The starting design was an antibody Fv set against a DUF4296 domain-containing protein from a Saprospirales bacterium. Its light chain lay along a target helix, while its heavy chain covered that helix's end, the next helix and an acidic loop.

Target: MSRFILFTIILILSSCNQDKTMDIDMSDEDVVAILQDVHLANSILLKYRIYERDSVSQILRSQIAEIHNISVEGIDYVMEQIQLSPAKYLALEKKTVENLKSMKDSLKLSLVVKAER

Starting design: VH: DVQLQESGPSLVKPSQTLSLTCSVTGDPSSVRLLSWIRKFPGNRLEYMGYVYLKGLANYNPSLKSRISITRDTSKNQYYLDLNSVTTEDTATYYCANHNGDYWGQGTLVTVSA VL: DIVLTQSPATLSVTPGNSVSLSCRASQSVNVLLHWYQQKSHESPRLLIKYASLPESGIPSRFRGRGRGTRFRLSINSVETEDFGMYFCQQQSSSTVTFGGGTKLEIK

Computed backbone of the complex, before any changes:
Amino acid sequence: MSRFILFTIILILSSCNQDKTMDIDMSDEDVVAILQDVHLANSILLKYRIYERDSVSQILRSQIAEIHNISVEGIDYVMEQIQLSPAKYLALEKKTVENLKSMKDSLKLSLVVKAER
Amino acid sequence: DVQLQESGPSLVKPSQTLSLTCSVTGDPSSVRLLSWIRKFPGNRLEYMGYVYLKGLANYNPSLKSRISITRDTSKNQYYLDLNSVTTEDTATYYCANHNGDYWGQGTLVTVSA
Amino acid sequence: DIVLTQSPATLSVTPGNSVSLSCRASQSVNVLLHWYQQKSHESPRLLIKYASLPESGIPSRFRGRGRGTRFRLSINSVETEDFGMYFCQQQSSSTVTFGGGTKLEIK
């Protein structure tokens, strides 16, 4: 039982590749731009009542996908791939947070959300 | 600006593989994900699937056993292969970006003996 | 799969009159429903996104509304260039589907 768990962990770790985000046909800048909109969407969701958040989240995820010329499944794939390299993920998140702190205005996403009634 | 163009045979025999190419000219970042859609006689549209990151694809479940959508980023080309066709696969085939704001002109493919 | 049922199948109208097209989904699609126009010998053209947001360059006579399972596309004062097929499309699930279409034709 414990050896099965260790074997599974080793397989997961051995599949990690330090060049993960290059294989997703996107630059680090493109990935950071997606992450920025994901963080903005999460902030927007806090302004909605809890029972509305699943519905609004679905709309926001679809709008992020449209803005970045990917699919909702593509956003999920990017998020999964960068997490396979903890060092890469941390670097991208640090850049994302730095960019968000330097900005005063909402990103492109807020304009699309306001068009919904 | 972006333009999409379908190419391939206009006639395919039953049981063969239908193979189409979508060529993308202009800014390829606007069509990062490409979809295939077909229009049957009688004006019914069917979404066939799309290819996304690293050649991963999402297929209409009704076609999953016989469809393959792939891409060659060096040529800015996307490919549709539909295996084991029947006369019911006769349709006009379109490529479009996933957001649906750029479409090719369409190509009619007839499946007949 | 989410089935989209459009009605009527054919709608005959005199130019200058207004019409309303219906799309009903078999389960909720939220507002993730889009409208396309297709004229004879042309490719589909995106008209309305997210049930109610017109695409750039779409005339203001086209209006969409709805949420959940019931959606409508209205065309106020139909013009001769408006005749053709209209399709609804949903993208609320990983399997994208289209409605069967409504043909808008001259009366």
């Amino acid at each position: 039982m414990s050896r099965f768990i260790l074997f599974t962990i080793i397989l997961i770790l051995s599949s990690c590749n330090q060049d993960k985000t290059m294989d997703i046909d996107m630059s680090d800048e493109d990935v950071v731009a997606i992450l920025q909109d994901v963080h903005l969407a999460n902030s927007i969701l806090l302004k909605y009542r809890i029972y509305e958040r699943d519905s609004v989240s679905q709309i926001l995820r679809s709008q992020i996908a449209e803005i970045h010329n990917i699919s909702v499944e593509g956003i999920d794939y990017v998020m999964e791939q960068i997490q396979l390299s903890p060092a890469k993920y941390l670097a991208l998140e640090k850049k994302t947070v730095e960019n968000l702190k330097s900005m005063k205005d909402s990103l492109k996403l807020s304009l699309v959300v306001k068009a919904e009634r | 600006d972006v333009q999409l163009q379908e190419s391939g045979p206009s006639l395919v025999k039953p049981s063969q593989t239908l193979s189409l190419t979508c060529s993308v000219t202009g800014d390829p970042s606007s069509v990062r994900l490409l979809s295939w859609i077909r229009k049957f006689p009688g004006n019914r549209l069917e979404y066939m699937g799309y290819v996304y990151l690293k050649g991963l694809a999402n297929y209409n479940p009704s076609l999953k056993s016989r469809i393959s959508i792939t891409r060659d980023t060096s040529k800015n080309q996307y490919y549709l292969d539909l295996n084991s066709v029947t006369t019911e696969d006769t349709a006009t085939y379109y490529c479009a970006n996933h957001n649906g704001d750029y479409w090719g002109q369409g190509t009619l493919v007839t499946v007949s003996a | 799969d989410i089935v989209l049922t459009q009605s009527p199948a054919t709608l005959s109208v005199t130019p200058g009159n207004s019409v309303s097209l219906s799309c009903r989904a078999s389960q909720s699609v939220n507002v993730l429903l889009h409208w396309y126009q297709q004229k004879s010998h042309e490719s589909p053209r995106l008209l309305i996104k997210y049930a109610s947001l017109p695409e750039s360059g779409i005339p203001s006579r086209f209006r969409g509304r709805g949420r959940g399972t019931r959606f409508r596309l209205s065309i106020n004062s139909v013009e001769t260039e408006d005749f053709g097929m209209y399709f609804c499309q949903q993208q609320s699930s990983s399997t994208v589907t289209f409605g069967g279409g409504t043909k808008l034709e001259i009366k």

H: and L: mark the heavy and light chains, each numbered sequentially, and unprefixed residues belong to the target. All structures and outcomes here were computed by evaluating predicted interfaces, not measured.

H:Arg32, H:Arg71 and L:Lys49 formed salt bridges with Asp30, Asp25 and Glu66, respectively. H:Leu53 and H:Leu56 rested against Tyr77, while L:Asn30 and L:Tyr50 hydrogen-bonded to the helix running from Ser55 to Glu66. Each mutant was compared with the reference, the best design up to that point.

The first mutant, H:Y52S with H:L53M and L:S94Y, was strongly disfavored by the calculation. H:Tyr52 had grazed Gly74 and Tyr77, H:Leu53 had lain against Ile24 and Tyr77, and L:Ser94 had brushed Glu73. No reliable pose emerged, so the cause remained unclear.

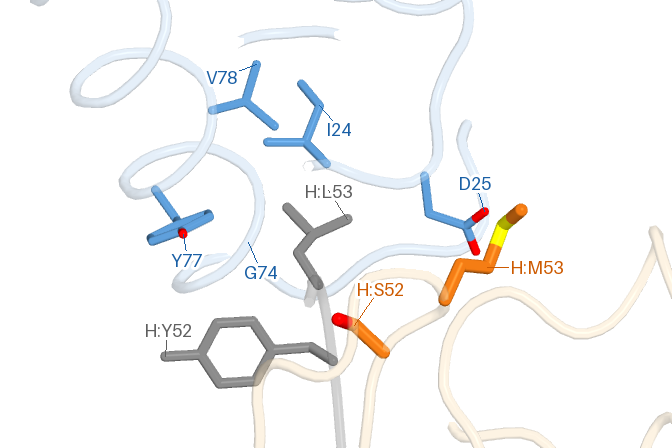
H:L53M and H:Y52S overlaid on the reference pose near Ile24, Gly74 and Tyr77, with old side chains gray, new ones orange and target residues blue. The close-ups each come from a single predicted structure, whose polar contacts are dashed; the text follows the consensus of the predictions, so the two can differ.

Combining H:L33I, H:Y52L and L:L53S was also heavily disfavored. H:Leu33 had contacted Ile70 and Ser71, whereas L:Leu53 had no stable partner. Branching nearer the backbone at H:33 or losing the H:52 ring might have hurt, but the model could not place the antibody with confidence.

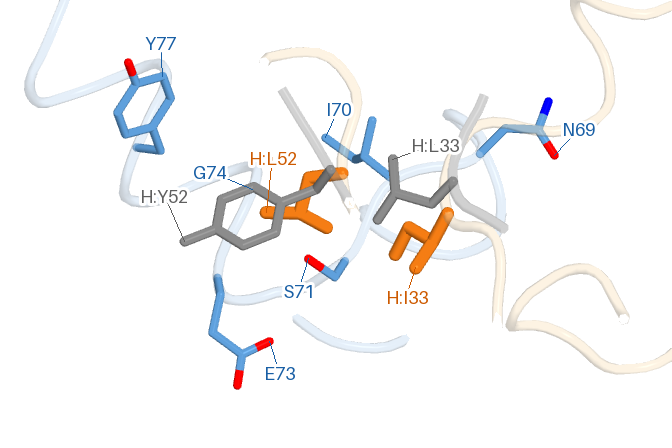
H:L33I and H:Y52L overlaid on the reference pose near Ile70, Ser71 and Tyr77.

H:S30P plus H:Y52H drew a strongly unfavorable result and no trustworthy pose. H:Ser30 had only skimmed Asn69. Proline could have distorted CDR-H1, and histidine offered a smaller, more polar ring beside Gly74 and Tyr77.

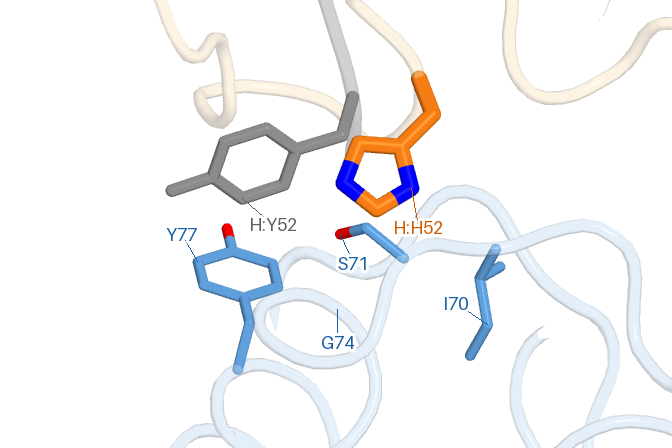
H:Y52H with Ile70, Ser71, Gly74 and Tyr77.

Pairing H:R32S with L:Y50H was sharply disfavored, leaving the pose uncertain. Besides bridging to Asp30, H:Arg32 had contacted Met26 and Asn69 and bonded to the His68 backbone. L:Tyr50 had bonded to Glu66 and the Ser62 backbone. The shorter replacements probably could not reach these partners.

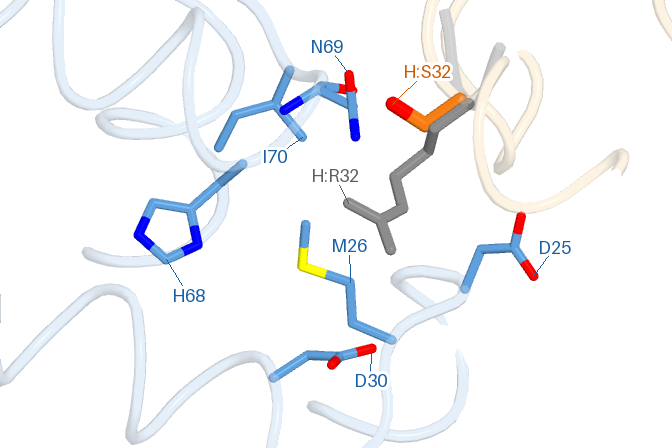
H:R32S overlaid on the reference pose near Met26, Asp30, His68 and Asn69.

With H:K54A, H:H98Y and L:N30Y, the calculation again strongly disfavored the mutant. The original residues had met Asp23, Ser71 and the Ser55/Gln58/Ile59 patch, respectively. Without a dependable pose, both the charge lost beside Asp23 and the bulky new tyrosines remained suspects.

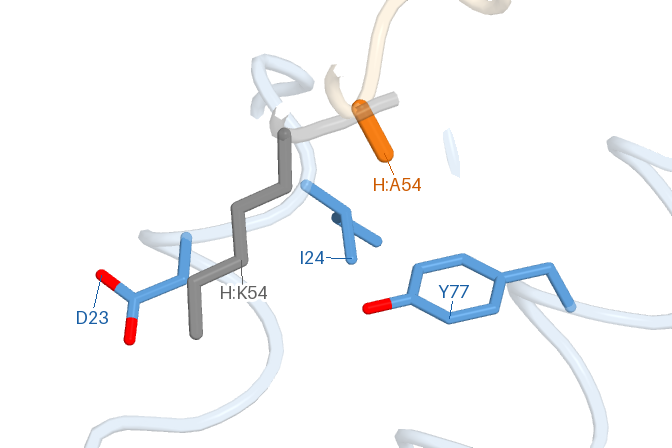
H:K54A overlaid on the reference pose near Asp23, Ile24 and Tyr77.

H:L33F together with L:L53E was disfavored by a wide margin and gave no credible placement. Phenylalanine may have crowded the leucine's site at Ile70 and Ser71, or the added negative charge may have suited this acidic surface poorly.

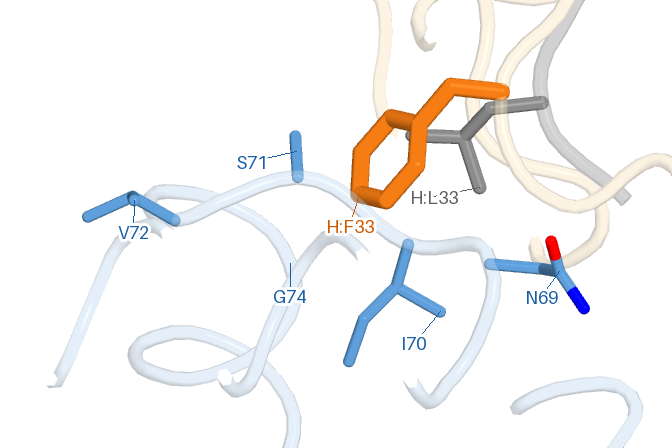
H:L33F overlaid on the reference pose near Asn69, Ile70 and Ser71.

H:Y52F with L:S92I was favored by the calculation and became the reference. Where the tyrosine had made only glancing contact, H:Phe52 settled against Ile70, Gly74 and Val78. Removing the hydroxyl plausibly let the ring enter this nonpolar patch, with the small glycine leaving room. L:Ile92 touched Gln58 lightly, without the serine's backbone hydrogen bond. The contacts pointed toward the phenylalanine, but neither change was tested alone.

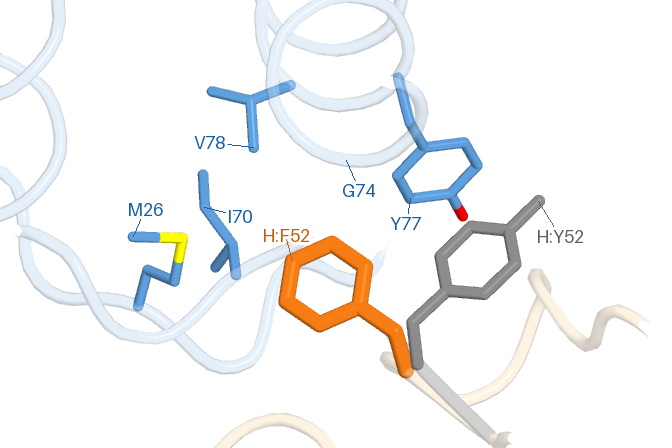
H:Y52F with Met26, Ile70, Gly74, Tyr77 and Val78.

Against this reference, H:L56D, L:L53V and L:S56M were strongly disfavored, with no convincing pose. Of the replaced residues, only H:Leu56 had a steady contact, with Tyr77. Aspartate removed that hydrophobic surface and put a negative charge near Glu73, a likely source of trouble.

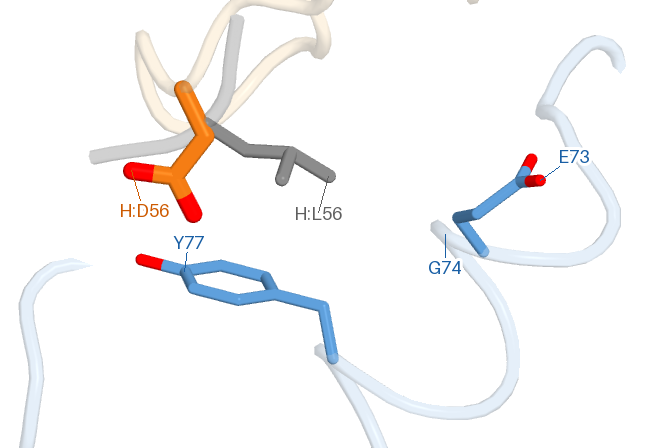
H:L56D overlaid on the reference pose near Glu73, Gly74 and Tyr77.

The calculation favored H:S30A, H:G55R and L:S94R, and all three were carried forward into a new reference. H:Gly55 had hardly reached Tyr77, but H:Arg55 formed a salt bridge with Asp23 and bonded to the Thr21 backbone. The main chain at H:54 and H:55 also bonded to Asp23. L:Arg94 lay against Glu73, as the serine had in the preceding reference, and H:Ala30 still only skimmed Asn69. A long cationic side chain reaching the acidic loop was the likeliest explanation, though it was not isolated.

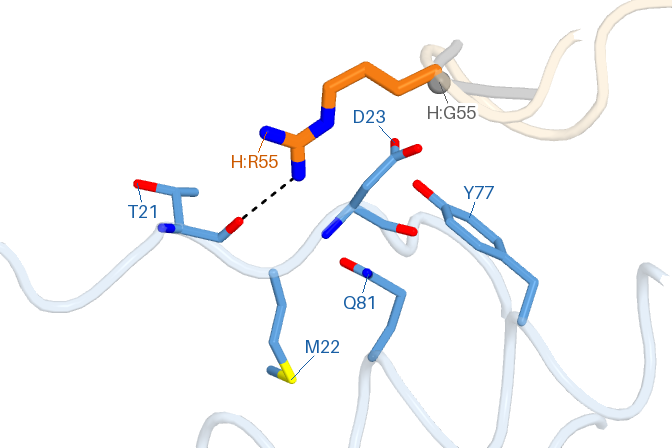
H:G55R with Thr21, Met22, Asp23, Tyr77 and Gln81.

H:L33A with L:L53V was neither favored nor disfavored, so the reference stood. H:Ala33 kept Ile70 but lost Ser71, while L:Val53 picked up Val113. The full leucine side chain at H:33 appeared dispensable in this combination.

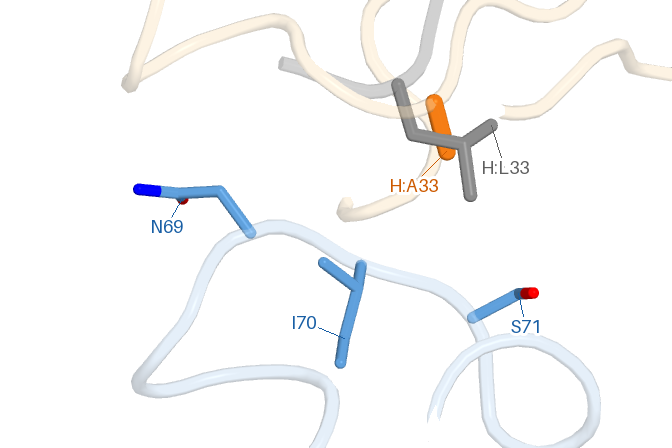
H:L33A with Asn69, Ile70 and Ser71.

The mutant carrying L:V31I, L:Y50L and L:R94Y was heavily disfavored and could not be placed reliably. L:Val31 had contacted Ile59, and L:Arg94 had contacted Glu73. Leucine could not reproduce the side-chain hydrogen bonding of L:Tyr50 at Ser62 and Glu66, which may have contributed.

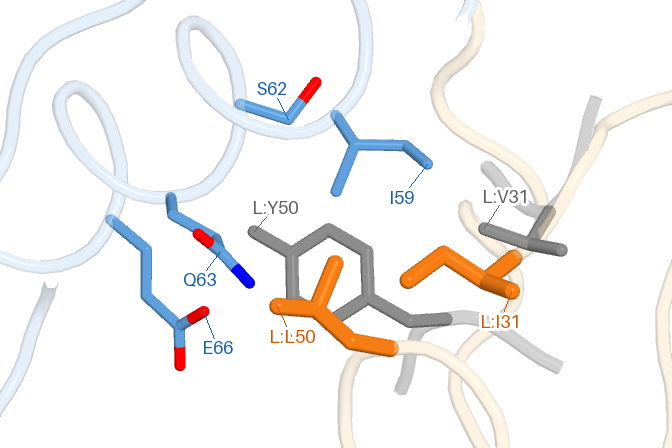
L:Y50L and L:V31I with Ile59, Ser62, Gln63 and Glu66.

H:S29K plus H:L33A came out about level and was not kept. H:Lys29 retained the serine's backbone bond to Asn69 and added a salt bridge to Asp30. However, H:Ala33 again lost Ser71, and H:Leu53 slipped off Asp23 and Tyr77. Since H:Arg32 already paired with Asp30, another cation may have had little to add.

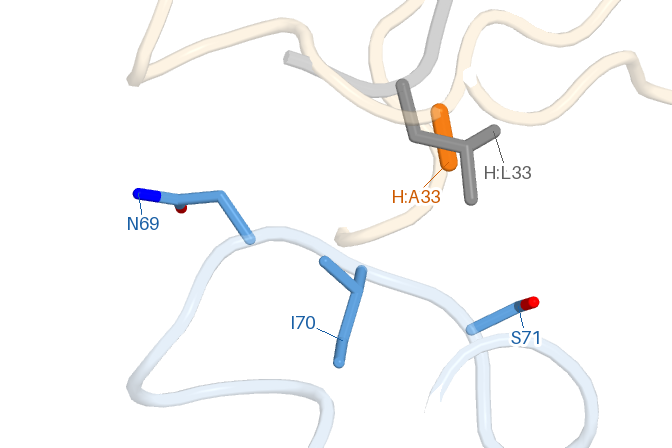
H:L33A beside Asn69, Ile70 and Ser71.

Together, H:L33F, H:N58H and L:N30V were strongly disfavored. H:Phe33 still met Ile70 and Ser71, but nearby bonds from H:Ser29 to Asn69 and H:Tyr50 to Ser71 disappeared, consistent with crowding. L:Val30 kept Ile59 while giving up the asparagine's bonds to Ser55 and Gln58. H:His58 lost a faint contact with Glu73.

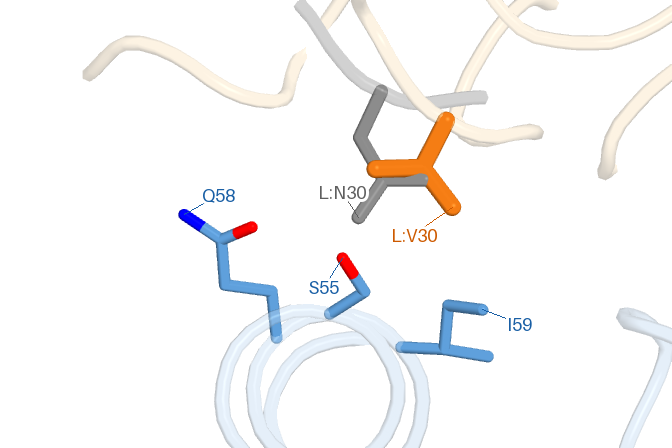
L:N30V with Ser55, Gln58 and Ile59.

The calculation was indifferent to H:L33A, L:Q91S and L:V96W, and the reference stayed. H:Ala33 once more held only Ile70. L:Ser91 gained a slight touch on Ser62, and L:Trp96, like the valine, found no lasting target partner, so its bulk added no direct contact.

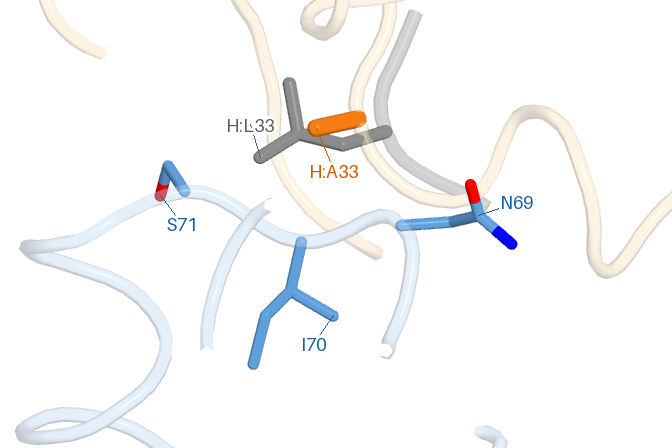
H:L33A next to Asn69, Ile70 and Ser71.

H:R32K, H:Y50F and L:N30S, although chemically conservative, were sharply disfavored. H:Lys32 preserved the Asp30 salt bridge but lost Met26, Asn69 and the His68 backbone. H:Phe50 stayed against Ser71 without a hydroxyl to bond to it, and L:Ser30 only brushed Ser55 and Ile59. Keeping charge or general character apparently did not make up for the lost hydrogen bonds and reach.

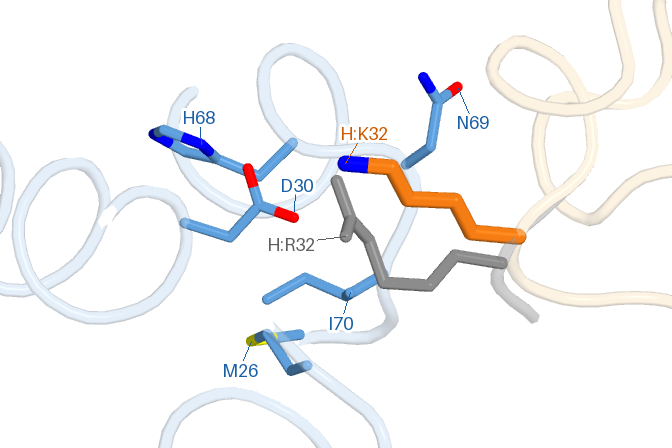
H:R32K with Met26, Asp30, His68, Asn69 and Ile70.

H:L33Q with H:L53F produced no clear preference and was not adopted. H:Gln33 kept the leucine's contacts and added hydrogen bonds to Ser71. H:Phe53 retained Tyr77 and traded Asp23 and Ile24 for Asp25, Met26, Gly74 and Val78. Meanwhile H:Tyr50 lost Ser71 and H:Phe52 lost Ile70, suggesting that the new side chains competed with their neighbors for the same surface.

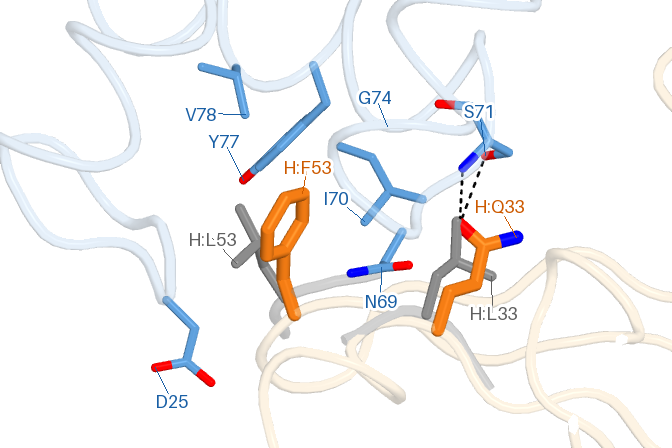
H:L53F and H:L33Q with Asp25, Ile70, Ser71, Gly74, Tyr77 and Val78.

The best design overall therefore carried H:S30A, H:Y52F, H:G55R, L:S92I and L:S94R. The calculation strongly favored it over the start and modelled its interface with confidence.

Final design: VH: DVQLQESGPSLVKPSQTLSLTCSVTGDPSAVRLLSWIRKFPGNRLEYMGYVFLKRLANYNPSLKSRISITRDTSKNQYYLDLNSVTTEDTATYYCANHNGDYWGQGTLVTVSA VL: DIVLTQSPATLSVTPGNSVSLSCRASQSVNVLLHWYQQKSHESPRLLIKYASLPESGIPSRFRGRGRGTRFRLSINSVETEDFGMYFCQQQISRTVTFGGGTKLEIK

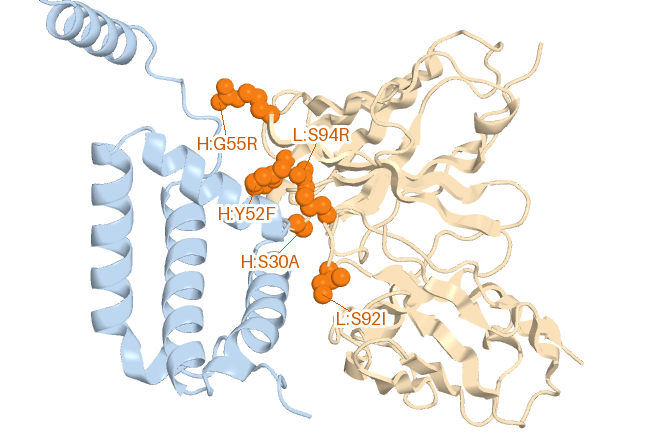
The whole final complex, with the target pale blue, the binder pale orange and side chains differing from the start as orange spheres.

For this target, the predictions favored a nonpolar center surrounded by cationic and hydrogen-bonding side chains. The center was phenylalanine at H:52 against Ile70, Gly74, Tyr77 and Val78, supported by leucines at H:53 and H:56. Around it, H:Arg55, H:Arg71, H:Arg32 and L:Lys49 paired with Asp23, Asp25, Asp30 and Glu66. The favored designs also kept H:Tyr50 at Ser71, H:Asn99 at Glu66 and Asn69, L:Asn30 at Ser55 and Gln58, and L:Tyr50 at Ser62 and Glu66. H:33 tolerated alanine or glutamine without net gain.

The predictions argued against shortening H:Arg32, replacing L:Asn30 or either chain's Tyr50, putting serine, leucine or histidine at H:52, placing phenylalanine at H:33, and adding acidic side chains near this acidic surface. Because changes always came in groups, these warnings were inferences from combinations rather than verdicts on single residues.